The binder covers a largely acidic patch on an 8-oxo-dGTP diphosphatase from Micrococcales, made up of strand edges, neighbouring loops and one side of a helix. All structures and binding outcomes here are computed, not measured.

Target sequence: MIDVVAAVIEEGGRTLACRRSPERHHGGLWEFPGGKVEPGETPEQALVREIREELAVEIEPLEHFTTVEKGELRLIFIRARLLTDRPTGSTDHDRLRWYLPEQLAGVEWAPSDRIAARLLAD

The starting binder is a nanobody: QVKLEESGGGLVQAGGSLRLSCAASGRTFSISAMGWFRQTPGKERELVAAILWRIGMTHYADSVKGRFTISRDNAKSTVYLQMNSLKPEDTAVYYCAAYVRGERDRYWGPGTQVTVSS

Folding the sequences together gives this model.
């Protein structure tokens, strides 16, 4: 199993979703930002590193939200809050949007993120 | 409730050092992170350094990396900012902030002035 972390970043009652750049696998679909856990990292350490690298913001990891296994991937979704202002861009995403819970079901999620998104919409 | 009180600010010559302290009181067992922000007149507060209480990670703004060190004393619910090799551009009001588990808003101290003369 390959561990991947993803951040459920909430601010002002809204959750951040990021649209994968067109050249990426499943480009054009939305995801929660994150990446693979590297050797020697905890999931929380990986989350902070990935968000800093991709979005240039600082977060505080909060509680575990859910874990979804898809193929060889174990996706670990962790709630997080911003320590800084909202991100304005991303190295891996061409669009950033902040959604209310009731809007999440209408977003075109990557397959791996769909279950987490549905749970947040509830 | 959490109450924050900064100390250690003052006037120092460029190249000098100061050590800021921020003591937290009240319901401190719920604090999950603490940090230092600074603000100059006419500008927004900027994050200088943060320490993630539960997971032990630190963060520094690029402008202070290598010169400032954030640390904590778990027993005293206190965070410190050691500021070395100070520059005139470090002049600002420094604010302590605390992040509490389960609360949306962060807590702020009243601020302490740091003035670095050339």
């Amino acid at each position: 199993m390959i561990d991947v972390v993803a951040a459920v970043i909430e601010e002002g009652g809204r959750t951040l979703a990021c649209r994968r750049s067109p050249e990426r696998h499943h480009g054009g679909l939305w995801e929660f930002p994150g990446g693979k856990v590297e050797p020697g990292e905890t999931p929380e350490q990986a989350l902070v590193r990935e968000i800093r690298e991709e979005l240039a913001v600082e977060i505080e990891p909060l509680e575990h939200f859910t874990t979804v296994e898809k193929g060889e991937l174990r996706l670990i979704f962790i709630r997080a809050r911003l320590l800084t202002d909202r991100p304005t861009g991303s190295t891996d995403h061409d669009r950033l949007r902040w959604y209310l819970p009731e809007q999440l079901a209408g977003v075109e999620w990557a397959p791996s993120d769909r279950i987490a998104a549905r749970l947040l919409a509830d | 409730q959490v109450k924050l009180e900064e100390s250690g600010g003052g006037l120092v010559q460029a190249g000098g050092s100061l050590r800021l302290s921020c003591a937290a009181s009240g319901r401190t067992f719920s604090i999950s992170a603490m940090g230092w922000f600074r603000q100059t007149p006419g500008k927004e507060r900027e994050l200088v350094a943060a320490i993630l209480w539960r997971i032990g990670m630190t963060h520094y703004a690029d402008s202070v990396k290598g010169r400032f060190t954030i640390s904590r004393d778990n027993a005293k619910s206190t965070v410190y900012l050691q500021m070395n090799s100070l520059k005139p551009e470090d002049t600002a009001v420094y604010y302590c902030a605390a992040y509490v588990r389960g609360e949306r808003d962060r807590y702020w101290g009243p601020g302490t002035q740091v003035t670095v003369s050339s």

Numbering runs sequentially along each chain, without an antibody scheme. At the outset, the binder's CDR1 meets target Glu60, CDR2 lies against the helix and the stretch from Glu58 to Pro61, and CDR3 contacts Arg81 and Leu83. Each round mutates the current lead, the best design so far.

## Round 1: Arg104Glu

Provided Arg104Glu is present, the binder's hold on the target is predicted to tighten. This CDR3 arginine only grazes target Gly12 and Gly13, whereas glutamate rests against Glu11 and hydrogen bonds to the Gly12 backbone. An acid beside an acid looks unpromising, so local fit probably matters more than charge here. The variant becomes the current lead.

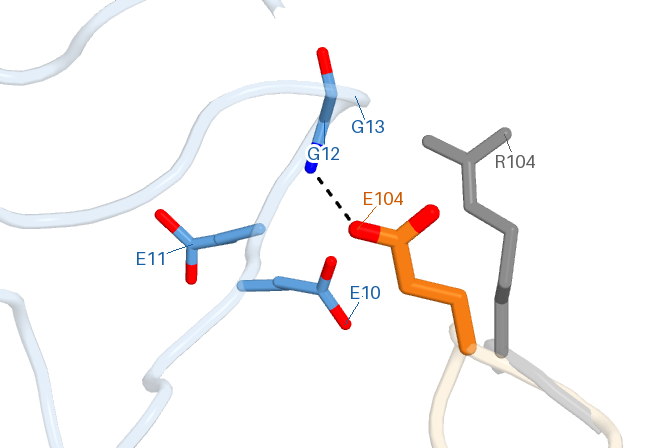
Arg104Glu beside target Glu10 to Gly13, with the old side chain gray, the new one orange and target residues blue. In every panel, a dashed line is a polar contact in that particular model; the description keeps to bonds found in a majority of the models.

## Round 2: Ser32Pro

Ser32Pro brings a large predicted loss of affinity. In CDR1, serine hydrogen bonds to target Glu60; with proline, the binder finds no reliable placement. Proline has neither a hydroxyl nor a backbone NH to donate, and it may also distort the loop. The lead is unchanged.

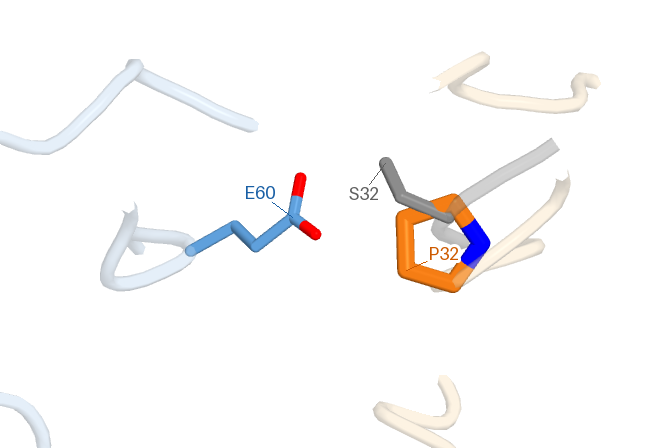
Ser32Pro near target Glu60.

## Round 3: Ser32Thr

Relative to the current lead, Ser32Thr makes a better predicted binder. Threonine keeps the hydroxyl and the hydrogen bond to target Glu60. The contacts do not explain the gain, though the added methyl group may steady the side chain. Thr32 is carried forward.

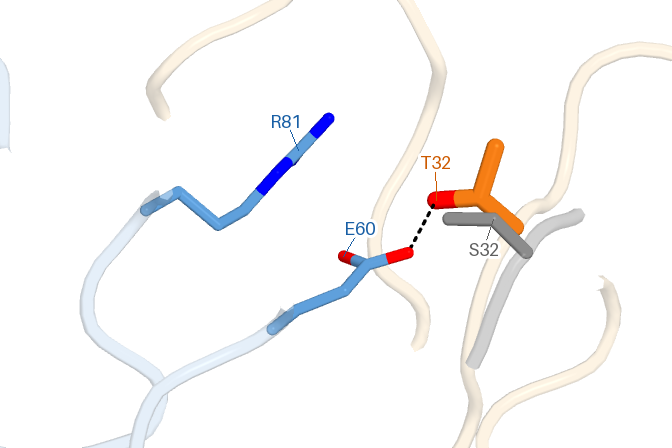
Ser32Thr near target Glu60 and Arg81.

## Round 4: Leu52Ile and Arg101Glu

Following Leu52Ile and Arg101Glu, computed binding is essentially unaltered. In CDR2, isoleucine keeps leucine's contact with target Glu60 and adds Leu83, but binder Ile55 loses its packing against target Glu44. These changes may offset each other. CDR3 position 101 only brushes target Arg81 with either charge. Neither mutation is kept.

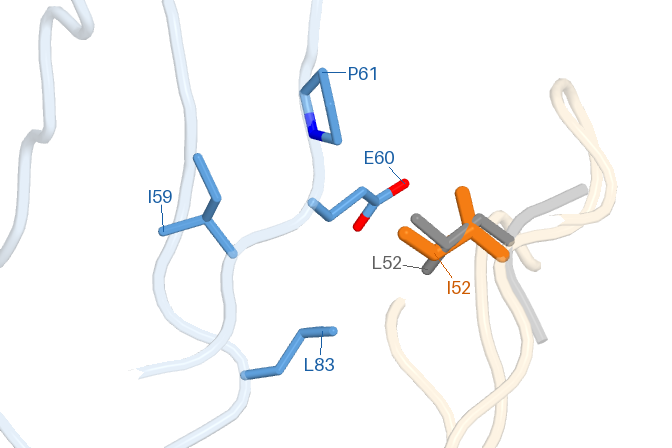
Leu52Ile among target Ile59, Glu60, Pro61 and Leu83.

## Round 5: Thr32Lys and Ala33Tyr

The Thr32Lys and Ala33Tyr variant loses a great deal of predicted affinity. Before, Thr32 bonds to target Glu60 and Ala33 lightly touches it; afterwards, no dependable complex emerges. Two long side chains may overcrowd this part of CDR1, although the pair cannot show which is responsible. Both are dropped.

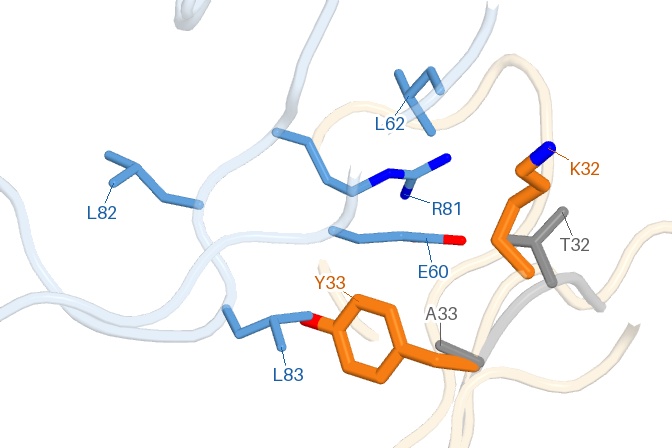
Thr32Lys and Ala33Tyr laid onto the earlier pose, near target Glu60, Leu62 and Arg81 to Leu83.

## Round 6: Leu52Ile and Trp53Phe

After Leu52Ile and Trp53Phe, the binder is expected to gain affinity over the current lead. Ile52 again adds target Leu83 to its Glu60 contact, a natural pairing of hydrophobic side chains. Neither aromatic at position 53 touches the target consistently, so any contribution there is probably indirect. Ile52 brought no net gain alongside Glu101, and the credit here belongs to the pair. Both enter the lead.

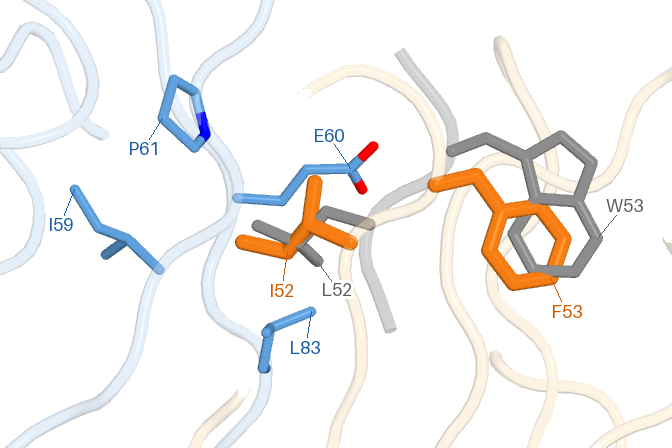
Leu52Ile and Trp53Phe, with target Ile59, Glu60, Pro61 and Leu83.

## Round 7: Arg101His

With Arg101His present, the binder's modelled grip stays about the same. Histidine, like arginine, makes only glancing contact with target Arg81, so there seems little to gain or lose. The lead keeps Arg101.

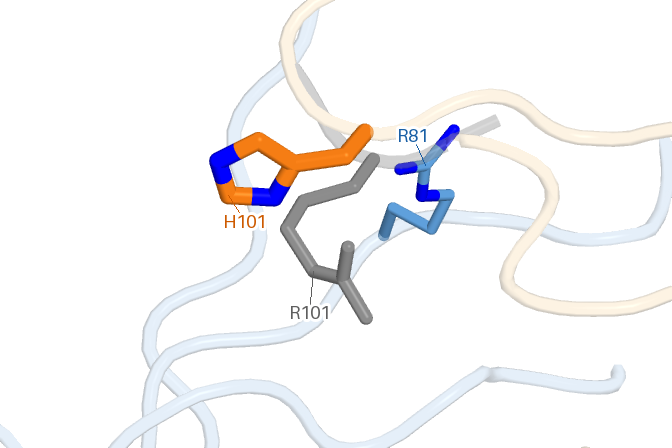
Arg101His beside target Arg81.

## Round 8: Tyr99Glu and Arg106Asn

For Tyr99Glu with Arg106Asn, the prediction is a steep fall in affinity. In the lead's CDR3, Tyr99 lies against target Arg81 and Leu83 and hydrogen bonds to the Leu83 backbone, while Arg106 forms a salt bridge with Asp85. The variant has no convincing bound position. Removing both an aromatic surface and a complementary charge plausibly costs too much, and neither mutation is kept.

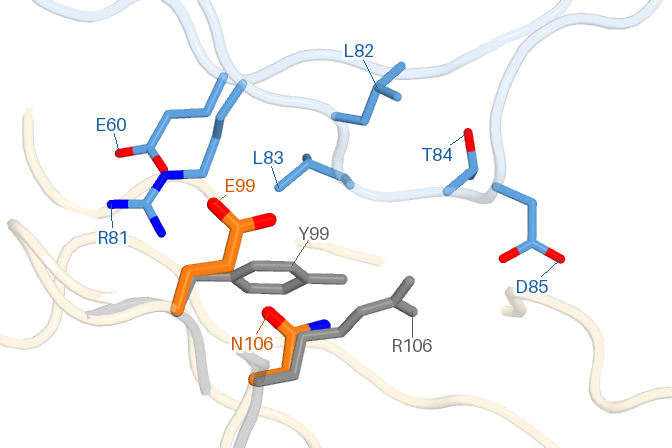
Tyr99Glu and Arg106Asn laid onto the earlier pose, near target Glu60 and Arg81 to Asp85.

## Round 9: Arg54Trp and His59Asn

Compared with the current lead, Arg54Trp and His59Asn give an equivalent predicted binder. In CDR2, Arg54 forms a salt bridge with target Glu44 and bonds to the Pro61 and Leu62 backbones. Tryptophan packs against all three but keeps only the Pro61 bond. Asn59 still touches target Glu58, without histidine's hydrogen bonds to it and Arg52.

Elsewhere, binder Thr32 gains a bond to target Arg81 as Tyr99 loses its packing there. New contacts may balance the lost ones, and the lead stands.

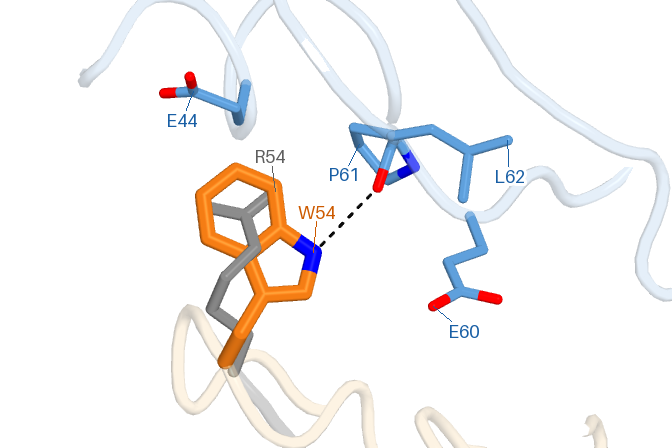
Arg54Trp near target Glu44, Glu60, Pro61 and Leu62.

## Round 10: Thr32Lys

Following Thr32Lys alone, predicted binding is sharply reduced. Threonine's hydrogen bond to target Glu60 gives way to an uncertain binding arrangement. Lysine might seem an ideal partner for glutamate, but the site appears to need a short hydroxyl-bearing side chain. This mutation could by itself account for round 5. Thr32 stays.

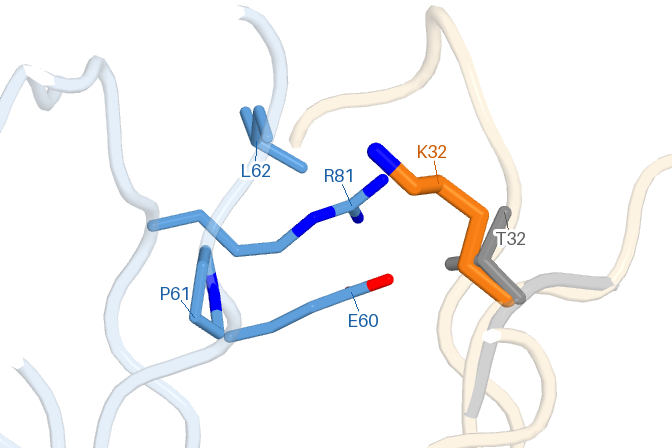
Thr32Lys laid onto the earlier pose, near target Glu60, Pro61, Leu62 and Arg81.

## Round 11: Ala33Thr and Glu104Gln

The Ala33Thr and Glu104Gln variant loses affinity in the prediction. Thr33 turns alanine's faint contact into a hydrogen bond with target Glu60 and also reaches Leu83. However, Gln104 merely skims Gly12 and Gly13, giving up glutamate's Glu11 packing and Gly12 bond, and binder Arg106 loses its salt bridge to target Asp85. The CDR3 losses seem to outweigh the CDR1 gains, and the pair is discarded.

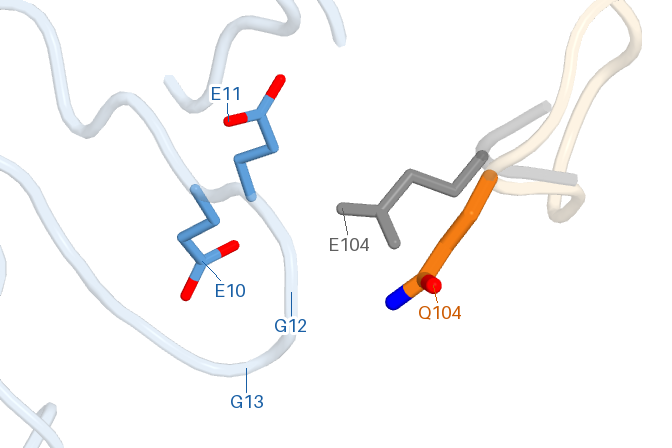
Glu104Gln beside target Glu10 to Gly13.

## Round 12: Thr32Ser and Tyr99Gln

After Thr32Ser and Tyr99Gln, the binder is expected to fall far below the current lead in affinity. No well-defined complex remains to preserve Thr32's bond to target Glu60 or Tyr99's contacts with Arg81 and Leu83. Serine supported an interface in the starting design, so suspicion falls mainly on losing the tyrosine, although that change is not tested alone. The lead is retained.

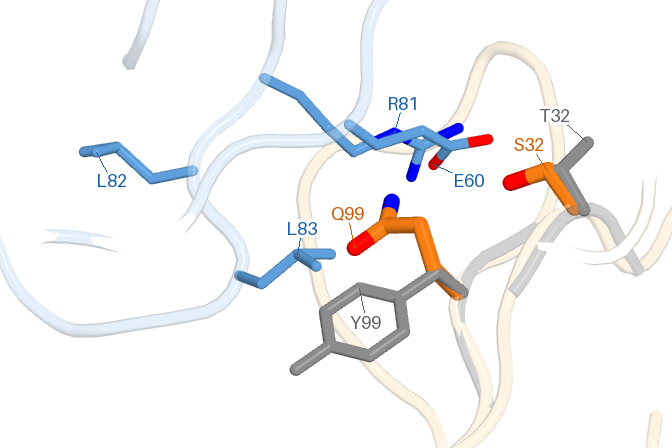
Tyr99Gln and Thr32Ser laid onto the earlier pose, near target Glu60 and Arg81 to Leu83.

## Round 13: Ile55Thr

With Ile55Thr in place, predicted binding holds roughly level. Isoleucine in CDR2 rests on target Pro61, while the smaller, more polar threonine just grazes Glu44. Binder Arg54 also loses its bond to the target's Leu62 backbone. Apparently in compensation, binder Met57 picks up target Glu44, and His59 picks up Val48 and Leu83. Ile55 remains.

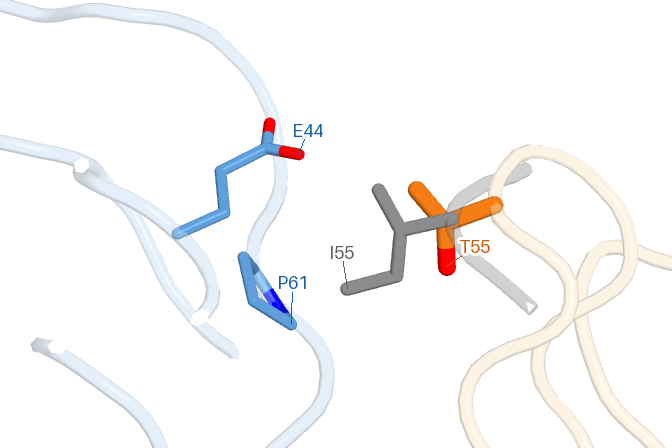
Ile55Thr near target Glu44 and Pro61.

## Round 14: Val100Phe and Glu104Arg

Val100Phe with Glu104Arg points to a loss of predicted affinity. CDR3 position 100 keeps its backbone hydrogen bond to target Arg81, which needs no particular side chain. Arg104 gives up the Glu11 packing and Gly12 bond for fleeting contact with that loop. This reverses round 1 and is the likelier cause, though phenylalanine may contribute. Neither is adopted.

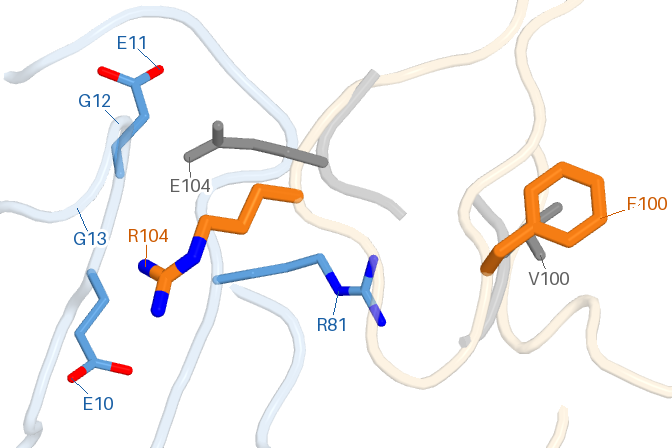
Glu104Arg and Val100Phe, with target Glu10 to Gly13 and Arg81.

## Round 15: Tyr99Phe and Glu103Tyr

Relative to the current lead, Tyr99Phe and Glu103Tyr make a poorer predicted binder. Phenylalanine preserves the packing against target Arg81 and Leu83 but lacks the hydroxyl, and the bond to the Leu83 backbone disappears. CDR3 position 103 keeps its backbone bond to Arg81, while binder Arg106 loses its salt bridge to target Asp85. The milder decline than in rounds 8 and 12 suggests that the ring at 99 matters, though every comparison includes a second mutation. The lead stands.

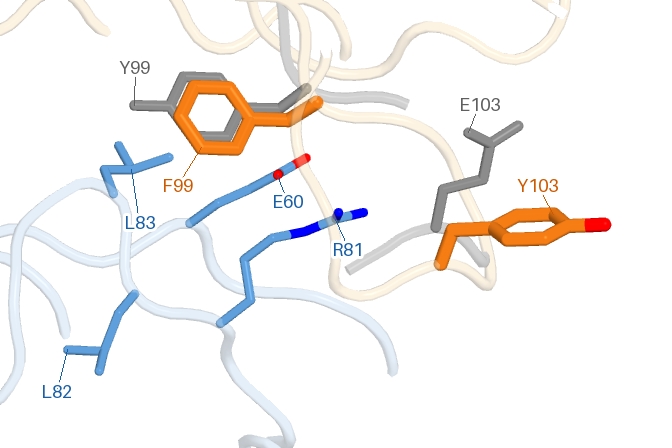
Tyr99Phe and Glu103Tyr near target Glu60 and Arg81 to Leu83.

## Round 16: Arg101Asp

Following Arg101Asp, modelled binding is little changed. Aspartate, like arginine, hardly reaches target Arg81, so the opposite charges form no salt bridge. Binder Thr32 gains a hydrogen bond to Arg81 without evident benefit. Arg101 is retained.

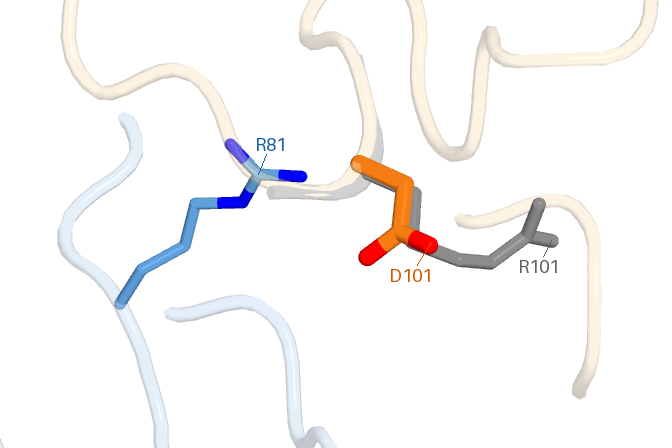
Arg101Asp beside target Arg81.

## Round 17: Met34Val and Gly56Asp

The Met34Val and Gly56Asp variant gains predicted affinity. Neither position, in CDR1 and CDR2 respectively, contacts the target consistently before or after. Binder Thr32 gains a bond to target Arg81, but that also happens in rounds 9 and 16 without improvement. The contacts therefore leave the gain unexplained; an effect on loop shape is possible. Both mutations are kept.

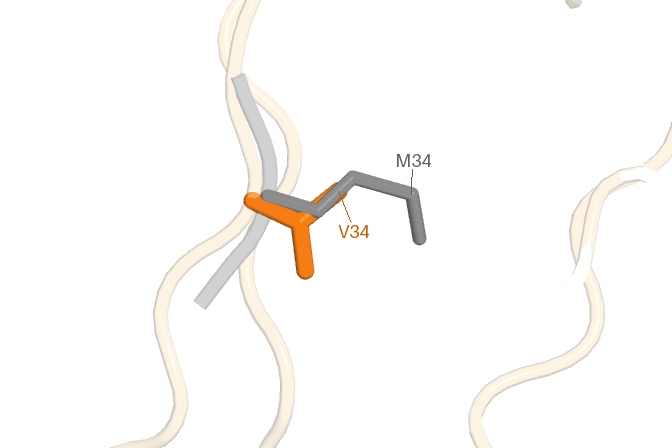
Met34Val, with no target residue close enough to be drawn.

## What the target wants

The best design is the round 17 variant, carrying Ser32Thr, Met34Val, Leu52Ile, Trp53Phe, Gly56Asp and Arg104Glu. It is predicted to bind far better than the start, with a confidently modelled interface.

Final sequence: QVKLEESGGGLVQAGGSLRLSCAASGRTFSITAVGWFRQTPGKERELVAAIIFRIDMTHYADSVKGRFTISRDNAKSTVYLQMNSLKPEDTAVYYCAAYVRGEEDRYWGPGTQVTVSS

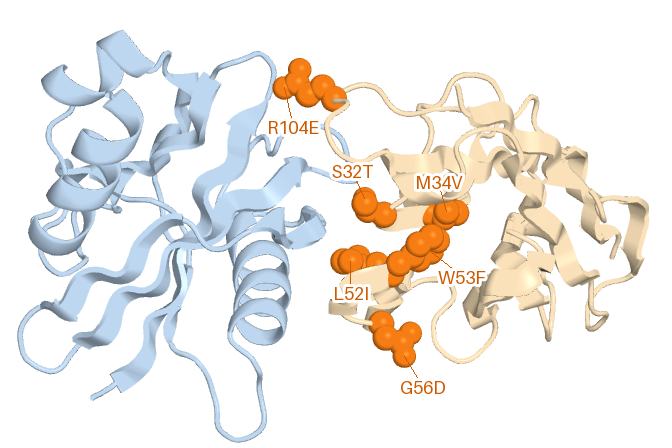
The final complex, with the target pale blue, the binder pale orange and the side chains that differ from the start as orange spheres.

The predictions favor a small hydroxyl-bearing residue at binder position 32, preferably threonine, facing target Glu60. In CDR3, they favor tyrosine at 99, whose ring and hydroxyl suit target Leu83, and glutamate at 104 against Glu11 and Gly12. Binder positions 100 and 103 hold target Arg81 through their backbones, and Arg106 ends up bonded to the target's Leu83 backbone.

In CDR2, the favored design places hydrophobic Ile52 against target Glu60 and Leu83, and Ile55 and Met57 along the helix. Binder Arg54 and His59 supply polar links to target Glu44, Arg52 and Glu58. Positions 54, 55 and 59 tolerate the substitutions tried, as does the peripheral 101. Phe53 is supported only together with Ile52, and Val34 only with Asp56.

The predictions argue against proline or lysine at 32, against arginine at 104 and, less directly, against glutamine at 104 or losing the tyrosine at 99. On this acidic surface, they favor well-placed hydrogen bonds and close packing over simply adding positive charge.